The starting design is an antibody Fv modelled against a DRTGG domain-containing protein, where it sits across a patch of helices and loops. The direction of every binding change below is a computed prediction, as is every structure, and none has been checked by experiment.

Target sequence: MRFPDISSCLECEEYHRGEAYESAVVEYVTAGDLMSEVLVFDKENLLLITALNSEQTLRTAHVVDALGVVLVNGKRPSDAMIKLASEMGISLLSTKKTLFDTCVALHYLISKAECGA

Starting design: VH: DVQLQESGPSLVKPSQTLSLTCSVTGDSLISTSKSWIRKFPGNRLEYMGYVRVDGGTYYNPSLKSRISITRDTSKNQYYLDLNSVTTEDTATYYCANIRGKYWGQGTLVTVSA VL: DIVLTQSPATLSVTPGNSVSLSCRASQSIDQFLHWYQQKSHESPRLLIKAATSRESGIPSRFSGSGSGTDFTLSINSVETEDFGMYFCQQAYDQNSTFGGGTKLEIK

Folding the sequences together gives this model.
């Protein structure tokens, strides 16, 4: 799945678009707020879904070579977070959906090529 | 298995461009970001820069005017070009993934007249 | 640049004893520090990622601790295969940097 579809499906506010935002292919999704568990994750073309609204989230995403981060619960990243996302080339989005609803919506997008949950 | 392998000249003259290739097998340049690191005589390591899975690049500011990192995703290769080299650029050059799990064997490049 | 200072520069140890290697950052880098081993004529080998997380396949005698500015790599019961150079690397920002290394040598 690609970021424009993810953003539309989750009704995202977009705070930074990484380079090649429209062509990058997200192949794996991890969701959680404990960055120590994210740090051991060894998957490619990763999207991180989290409620952790902090610079730590982006530094973790950079270390695990993630393509992007979606903040849940309508959280608004700070200007420092947006600047860091821009410097690291990591797409930064926010959705009003809860963590669970975000995961469910993305599951339907993956399995049916539609967003309708 | 993932393998990275550096190739290129072992001797380069001052003022020339140092050009290296990293050939990647068992992994894809659109799946993981790739970097160049060098080790000087005396065991000092320097991070030179990287190319992201989306094709974006980062260069160490100390090298920014001289360095270029490019890739050919159809050949699964990425490249280092370092312009205007001096004897201070003599080092062992490594390609690696950005996570640091996989490294090439390294190639010694000597800059000498 | 974020400077990483490793100490000691050289550490002599008898196999079977335990050692601790220090890496100090010039500013807080949270947990974003990696540890590598490099033996003669080999490529660096990732041991510990993000200060404390041991990489797959690394023996359990290696452990990492610390956060902020002070980090430690511990080797419990050093084996003869452990001798070589050890480097820390910060991955806090894009301008990643390495420490100067610690040489672990016999006796």
């Amino acid at each position: 799945m690609r970021f424009p579809d993810i953003s539309s499906c989750l009704e995202c506010e977009e705070y930074h678009r990484g380079e090649a935002y429209e062509s990058a292919v997200v192949e794996y999704v991890t969701a959680g707020d404990l960055m120590s568990e994210v740090l051991v994750f060894d998957k490619e073309n990763l999207l991180l879904i989290t409620a952790l609204n902090s610079e730590q989230t982006l530094r973790t995403a950079h270390v695990v070579d993630a393509l992007g981060v979606v903040l849940v619960n309508g959280k608004r990243p700070s200007d420092a977070m947006i600047k860091l996302a821009s410097e690291m080339g990591i797409s930064l989005l926010s959705t009003k959906k809860t963590l669970f609803d975000t995961c469910v919506a993305l599951h339907y997008l993956i399995s049916k090529a539609e967003c309708g949950a | 298995d993932v393998q990275l392998q550096e190739s290129g000249p072992s001797l380069v003259k001052p003022s020339q461009t140092l050009s290296l290739t990293c050939s990647v097998t068992g992994d894809s340049l659109i799946s993981t970001s790739k970097s160049w690191i060098r080790k000087f005589p005396g065991n000092r390591l320097e991070y030179m820069g990287y190319v992201r899975v989306d094709g974006g690049t980062y260069y160490n500011p100390s090298l920014k005017s001289r360095i270029s990192i490019t890739r050919d995703t159809s050949k699964n290769q990425y490249y280092l070009d370092l312009n205007s080299v001096t004897t201070e650029d003599t080092a062992t050059y490594y390609c690696a993934n950005i996570r640091g799990k996989y490294w090439g064997q390294g190639t010694l490049v000597t800059v000498s007249a | 640049d974020i400077v990483l200072t490793q100490s000691p520069a050289t550490l002599s140890v008898t196999p079977g004893n335990s050692v601790s290697l220090s890496c100090r950052a010039s500013q807080s880098i949270d947990q974003f520090l990696h540890w590598y081993q490099q033996k003669s004529h080999e490529s660096p080998r990732l041991l510990i990622k993000a200060a404390t997380s041991r990489e797959s396949g690394i023996p359990s005698r290696f452990s990492g601790s610390g956060s902020g500015t002070d980090f430690t790599l511990s080797i419990n019961s050093v084996e003869t295969e452990d001798f070589g150079m050890y480097f820390c690397q910060q991955a806090y920002d894009q301008n990643s940097t390495f420490g100067g290394g610690t040489k672990l040598e016999i006796k």

Residues are numbered sequentially along each chain, not by an antibody convention. The heavy chain mainly faces acidic target loops bearing Glu19, Asp42, Glu44 and Asp65, while the light chain lies against helical target residues, including Leu39, Arg59, Val63 and Glu87. Each step modifies the incumbent, the best design up to that point.

The first step is light Phe32Asp, in CDR-L1, where the phenyl ring rests against target Arg59, Thr60 and Val63. Under this replacement, predicted affinity falls sharply. The complex can no longer be modelled reliably, plausibly because a small carboxylate cannot cover the partly nonpolar surface beneath the ring.

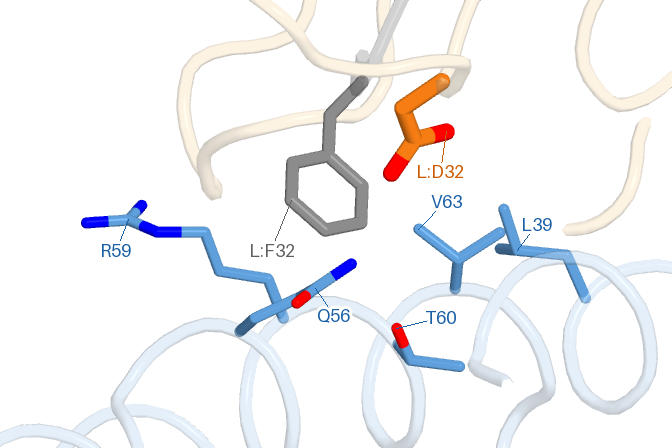
Light Phe32Asp with target Leu39, Gln56, Arg59, Thr60 and Val63, showing the old side chain in gray, the new in orange and target residues in blue. Throughout, dashed lines are the polar contacts of just the one model drawn; the discussion ignores those that don't recur across predictions.

Step 2 combines heavy Asp27Lys with light Tyr92Asp. Asp27, in CDR-H1, lies near the like-charged target Glu44, while Tyr92, in CDR-L3, leans on target Arg59 and hydrogen bonds to it through the backbone. In the calculation, the pair appears to compromise binding. Lys27 finds no lasting partner, Asp92 only grazes Arg59, and heavy Arg99 loses hydrogen bonds to the target backbone. Losing the ring may matter, but the two effects cannot be separated.

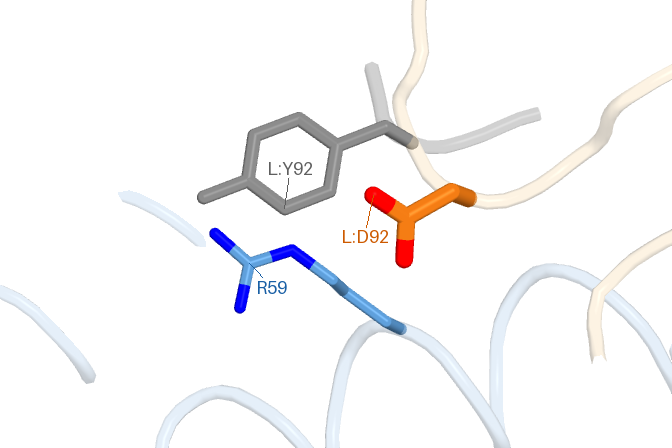
Light Tyr92Asp with target Arg59.

Step 3 pairs light Tyr92Thr, at that same Arg59 contact, with heavy Val53Glu in CDR-H2, where valine touches target Leu67. Carrying both, the modelled complex appears much less stable than the incumbent. Thr92 keeps only the backbone hydrogen bond, and Glu53 trades a hydrophobic contact for a place near the like-charged target Asp65. Either could be responsible.

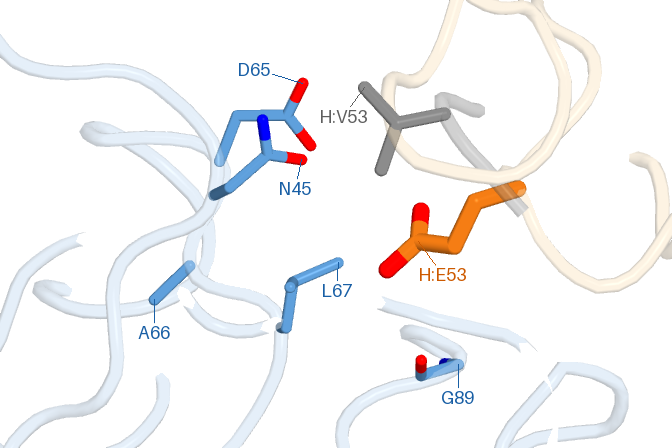
Heavy Val53Glu with target Asn45, Asp65, Leu67 and Gly89.

Step 4 is light Gln94Asn, in CDR-L3. The glutamine hydrogen bonds to the backbone of target Glu87 and lies against Glu87 and Met88. Predicted affinity goes up, and this design becomes the incumbent. Asn94 keeps the hydrogen bond, while heavy Arg52 gains one to the backbone of target Gly89 and heavy Asp54 no longer sits close to the charge of target Glu19. The shorter amide may let the Fv settle more comfortably.

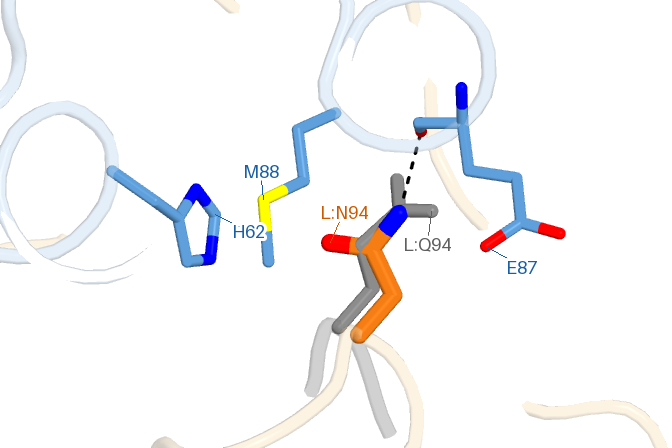
Light Gln94Asn with target His62, Glu87 and Met88.

Step 5 joins heavy Val53Ile to light Tyr92Asp, altering the residues that meet target Leu67 and Arg59, respectively. The combination is computed to compromise binding severely. No dependable binding geometry emerges, so contacts cannot apportion the loss, although isoleucine is chemically the milder change.

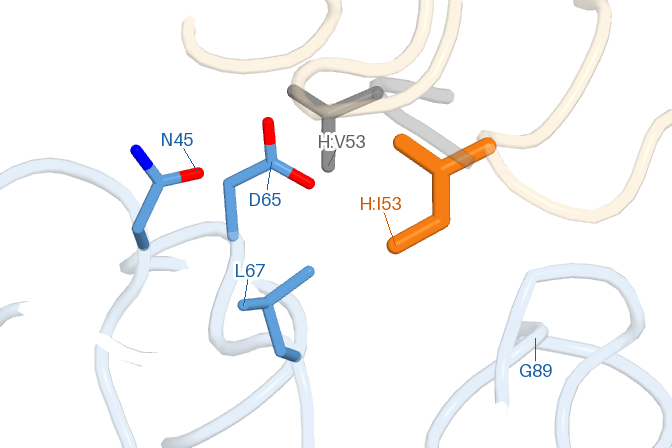
Heavy Val53Ile with target Asn45, Asp65, Leu67 and Gly89.

Step 6 makes light Tyr92Glu alone. In the incumbent, the tyrosine lies along target Arg59 and hydrogen bonds to it through both backbone and side chain. The predicted complex is far less stable. Glu92 does form a salt bridge with Arg59, but heavy Ile30 and Arg52 lose hydrogen bonds elsewhere. Every design lacking this tyrosine has fared worse, suggesting that its broad ring positions the Fv in a way that charge pairing cannot.

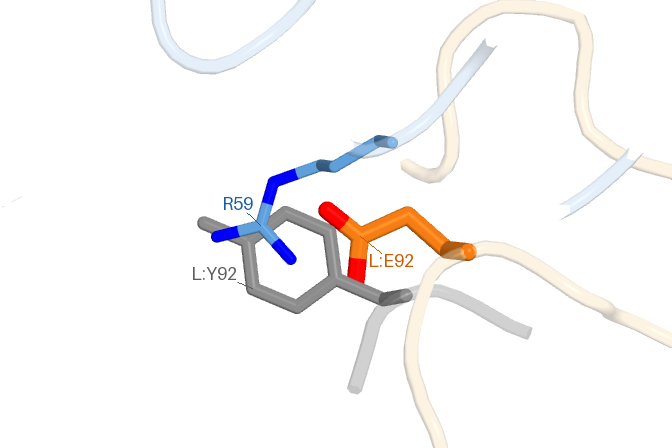
Light Tyr92Glu with target Arg59.

Step 7 is light Ser53Gly, at a CDR-L2 serine that just brushes target Val40. Predicted affinity holds steady, and the incumbent stays. Glycine makes no persistent contact, so the serine probably contributes little.

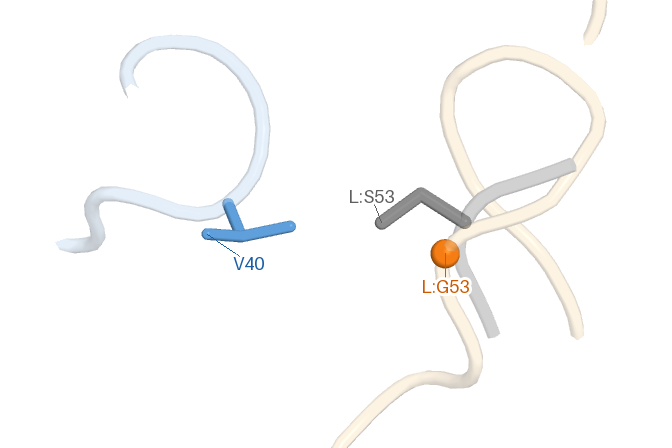
Light Ser53Gly with target Val40.

Step 8 is heavy Arg99Asn, in CDR-H3. The arginine forms a salt bridge with target Asp42, hydrogen bonds to the backbone of Lys43 and Val64, and rests against Val64. The replacement appears to weaken binding in the model. Asn99 makes only glancing contact with target Val63, presumably lacking both the reach and the charge this site favors.

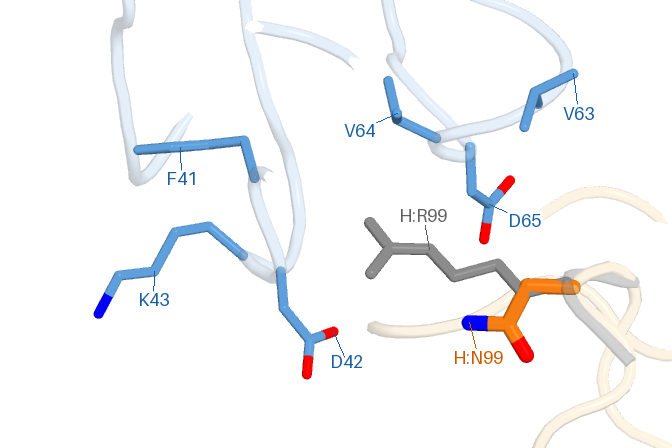
Heavy Arg99Asn with target Phe41, Asp42, Lys43, Val63, Val64 and Asp65.

Step 9 is the neighboring heavy Ile98Phe, where isoleucine lies against target Asp65. Carrying it, the complex is predicted to be more stable, and it becomes the incumbent. Phe98 contacts target His62 as well as Asp65, and light Phe32 now reaches target Leu39. The larger ring likely fills the interface better, outweighing the hydrogen bonds that heavy Arg52 loses to the target backbone.

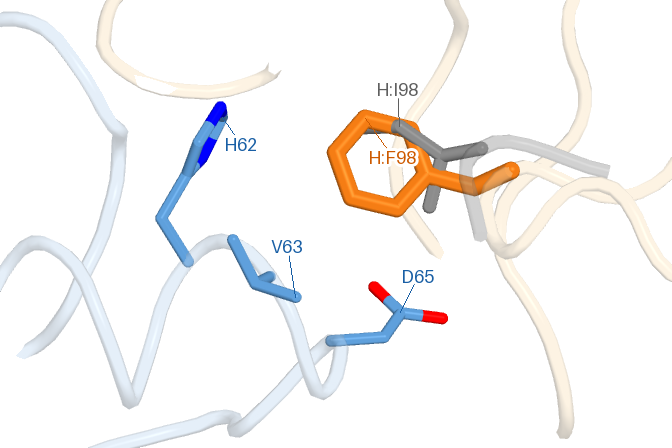
Heavy Ile98Phe with target His62, Val63 and Asp65.

Step 10 combines heavy Ser31Asn and Arg99Lys. Ser31, in CDR-H1, skims target Glu44 and Asn45, while Arg99 holds target Asp42 and the nearby backbone. Computed affinity is essentially unchanged, and neither replacement is kept. Asn31 hydrogen bonds to Asn45, and Lys99 preserves the arginine's contacts while adding a salt bridge to Glu44. These additions bring no evident benefit.

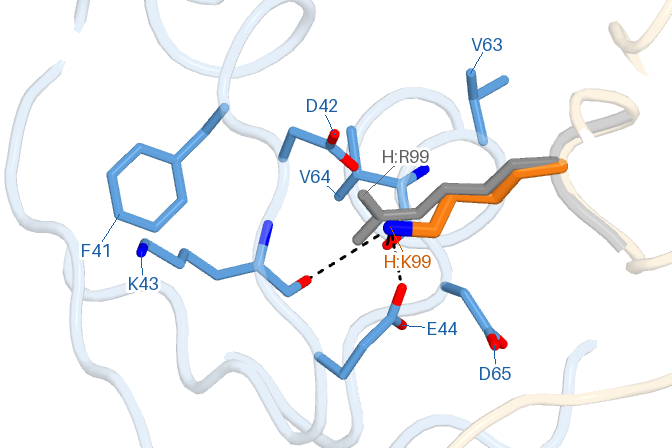
Heavy Arg99Lys with target Asp42, Lys43, Glu44, Val64 and Asp65.

Step 11 is heavy Arg99Pro, at the arginine that pairs with target Asp42 and lies along Val64 and Asp65. The calculation indicates a large loss of binding. Pro99 scarcely reaches target Val63, and a salt bridge from heavy Lys101 to Asp42 does not compensate. Like asparagine, proline is short and uncharged, and it may also distort the loop.

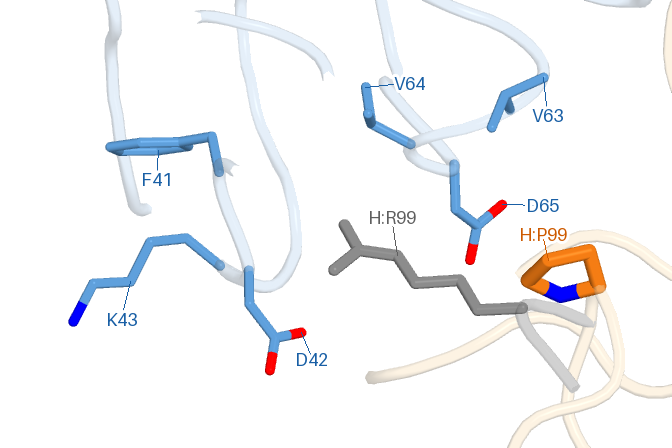
Heavy Arg99Pro with target Asp42, Lys43, Val63, Val64 and Asp65.

Step 12 is heavy Ser33Asp, in CDR-H1, where serine hydrogen bonds to target Asp65 through both backbone and hydroxyl. The modelled complex appears far less stable than the incumbent. Those bonds vanish, and heavy Tyr50 loses contact with target His62. Pressing one carboxylate against another, in place of a hydrogen bond donor, is the likely cause.

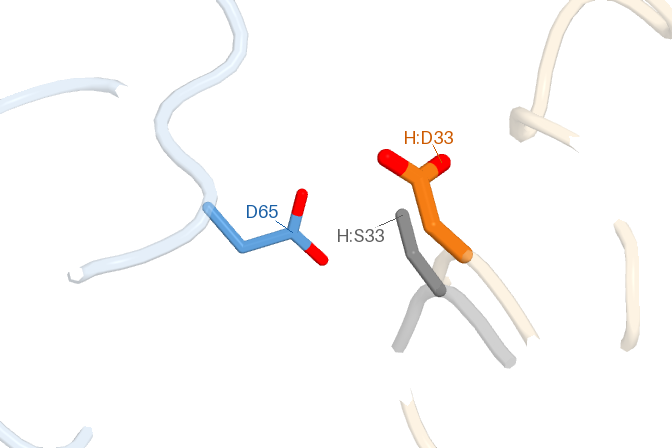
Heavy Ser33Asp with target Asp65.

Step 13 makes heavy Arg99Lys alone, again at the salt bridge to target Asp42. Predicted affinity holds level, leaving the incumbent in place. Lysine reproduces the salt bridge, the hydrogen bonds to the target backbone and the contacts with Val64 and Asp65, so either long cation seems to serve.

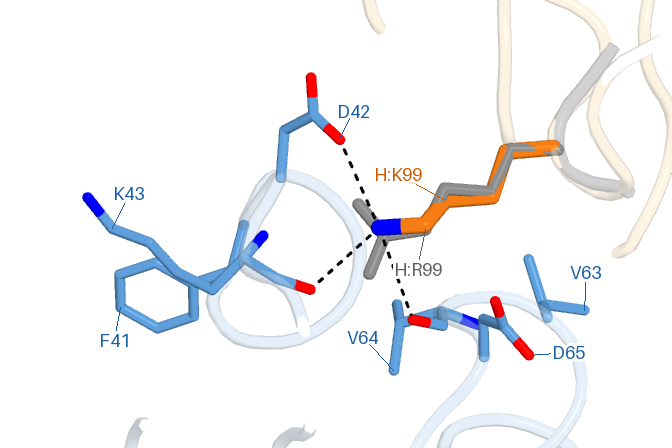
Heavy Arg99Lys with target Asp42, Lys43, Val64 and Asp65.

Step 14 makes heavy Ser31Asn alone, at the serine that skims target Glu44 and Asn45. It appears neutral in the calculation and is not retained. The hydrogen bond to Asn45 forms again, but may merely replace one to water.

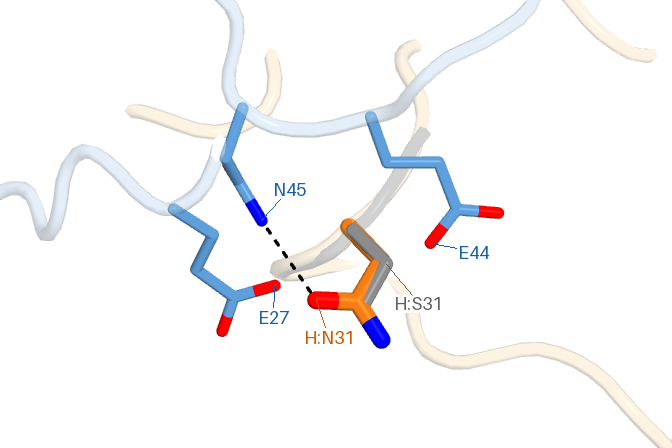
Heavy Ser31Asn with target Glu27, Glu44 and Asn45.

Step 15 couples heavy Asp54Gly with heavy Arg99Lys. Asp54, in CDR-H2, touches target Glu19 and hydrogen bonds to its backbone, while Arg99 pairs with target Asp42. Carrying both, the complex is predicted to be more stable, and both enter the incumbent. Gly54 hardly contacts the target, but heavy Arg52 now forms a salt bridge with Glu19, and the backbone of heavy Gly56 hydrogen bonds to it. Lys99 keeps the Asp42 salt bridge, though not the bonds to the target backbone. Since Arg99Lys alone appears neutral, the gain probably comes from removing an acid beside Glu19, although Asp54Gly is not tested separately.

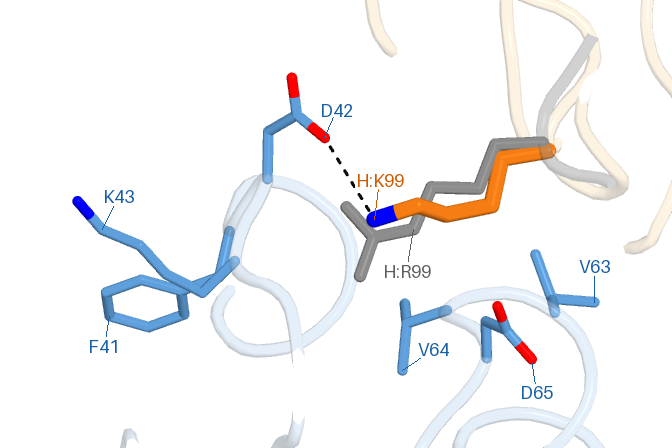
Heavy Arg99Lys with target Asp42, Lys43, Val64 and Asp65.

Step 16 is light Gln31His, at a CDR-L1 glutamine resting against target Leu39. Predicted affinity stays about the same, and the replacement is not adopted. His31 only brushes target Leu39 and Gln56, suggesting a tolerant position.

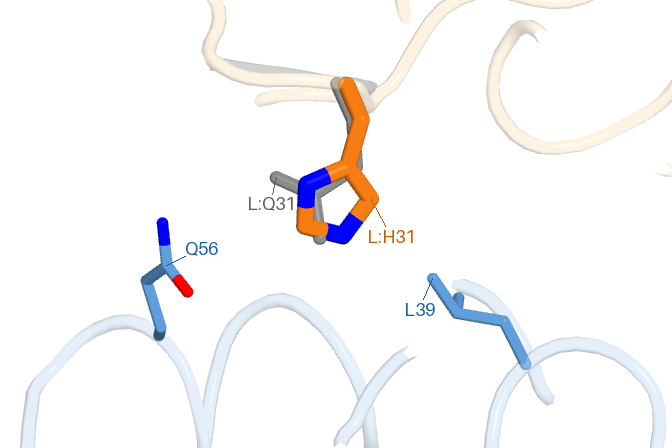
Light Gln31His with target Leu39 and Gln56.

Step 17 is heavy Thr32Asp, at a CDR-H1 threonine lying against target Glu44. The computed effect on binding is neutral, and the incumbent stands. Asp32 sits near the like charges of target Glu44 and Asp65, while heavy Lys99 gains a hydrogen bond to the backbone of target Lys43. The contacts do not clearly explain why this acid is tolerated.

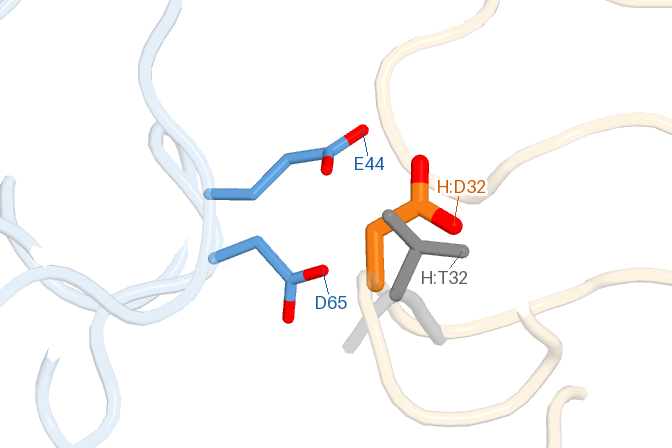
Heavy Thr32Asp with target Glu44 and Asp65.

The best design overall is that of step 15, carrying light Gln94Asn and heavy Asp54Gly, Ile98Phe and Arg99Lys. Its interface is modelled with confidence, and it is predicted to bind much better than the starting design.

Final design: VH: DVQLQESGPSLVKPSQTLSLTCSVTGDSLISTSKSWIRKFPGNRLEYMGYVRVGGGTYYNPSLKSRISITRDTSKNQYYLDLNSVTTEDTATYYCANFKGKYWGQGTLVTVSA VL: DIVLTQSPATLSVTPGNSVSLSCRASQSIDQFLHWYQQKSHESPRLLIKAATSRESGIPSRFSGSGSGTDFTLSINSVETEDFGMYFCQQAYDNNSTFGGGTKLEIK

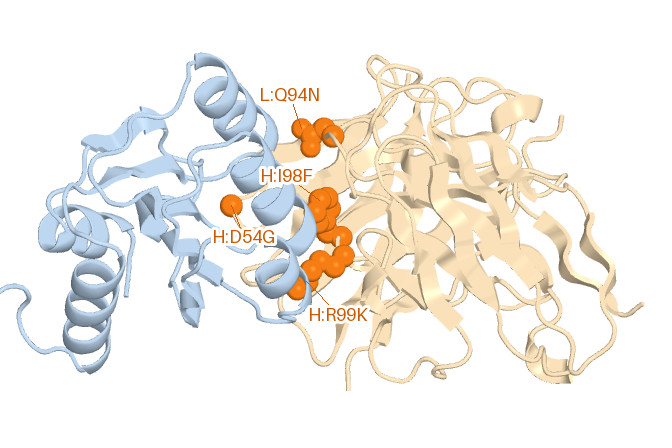
The whole final complex, with the target in pale blue, the binder in pale orange and side chains that differ from the start as orange spheres.

Against this target, the predictions favor aromatic rings over the helical surface: light Phe32 on target Arg59, Thr60 and Val63, light Tyr92 along Arg59, and heavy Phe98 against His62 and Asp65. At the acidic loops they favor a long cation at heavy 99 for target Asp42, a small hydrogen bond donor at heavy 33 for Asp65 and, probably, glycine at heavy 54, leaving heavy Arg52 to pair with Glu19. Asparagine is preferred to glutamine at light 94, by the backbone of target Glu87. Heavy 31 and 32 and light 31 and 53 tolerate the replacements tried, while heavy Val53, against target Leu67, is never varied alone. The changes to avoid are a short, uncharged residue at heavy 99, an acid at heavy 33, and the exchange of light Phe32 or Tyr92 for an acid, even where a salt bridge to target Arg59 can form.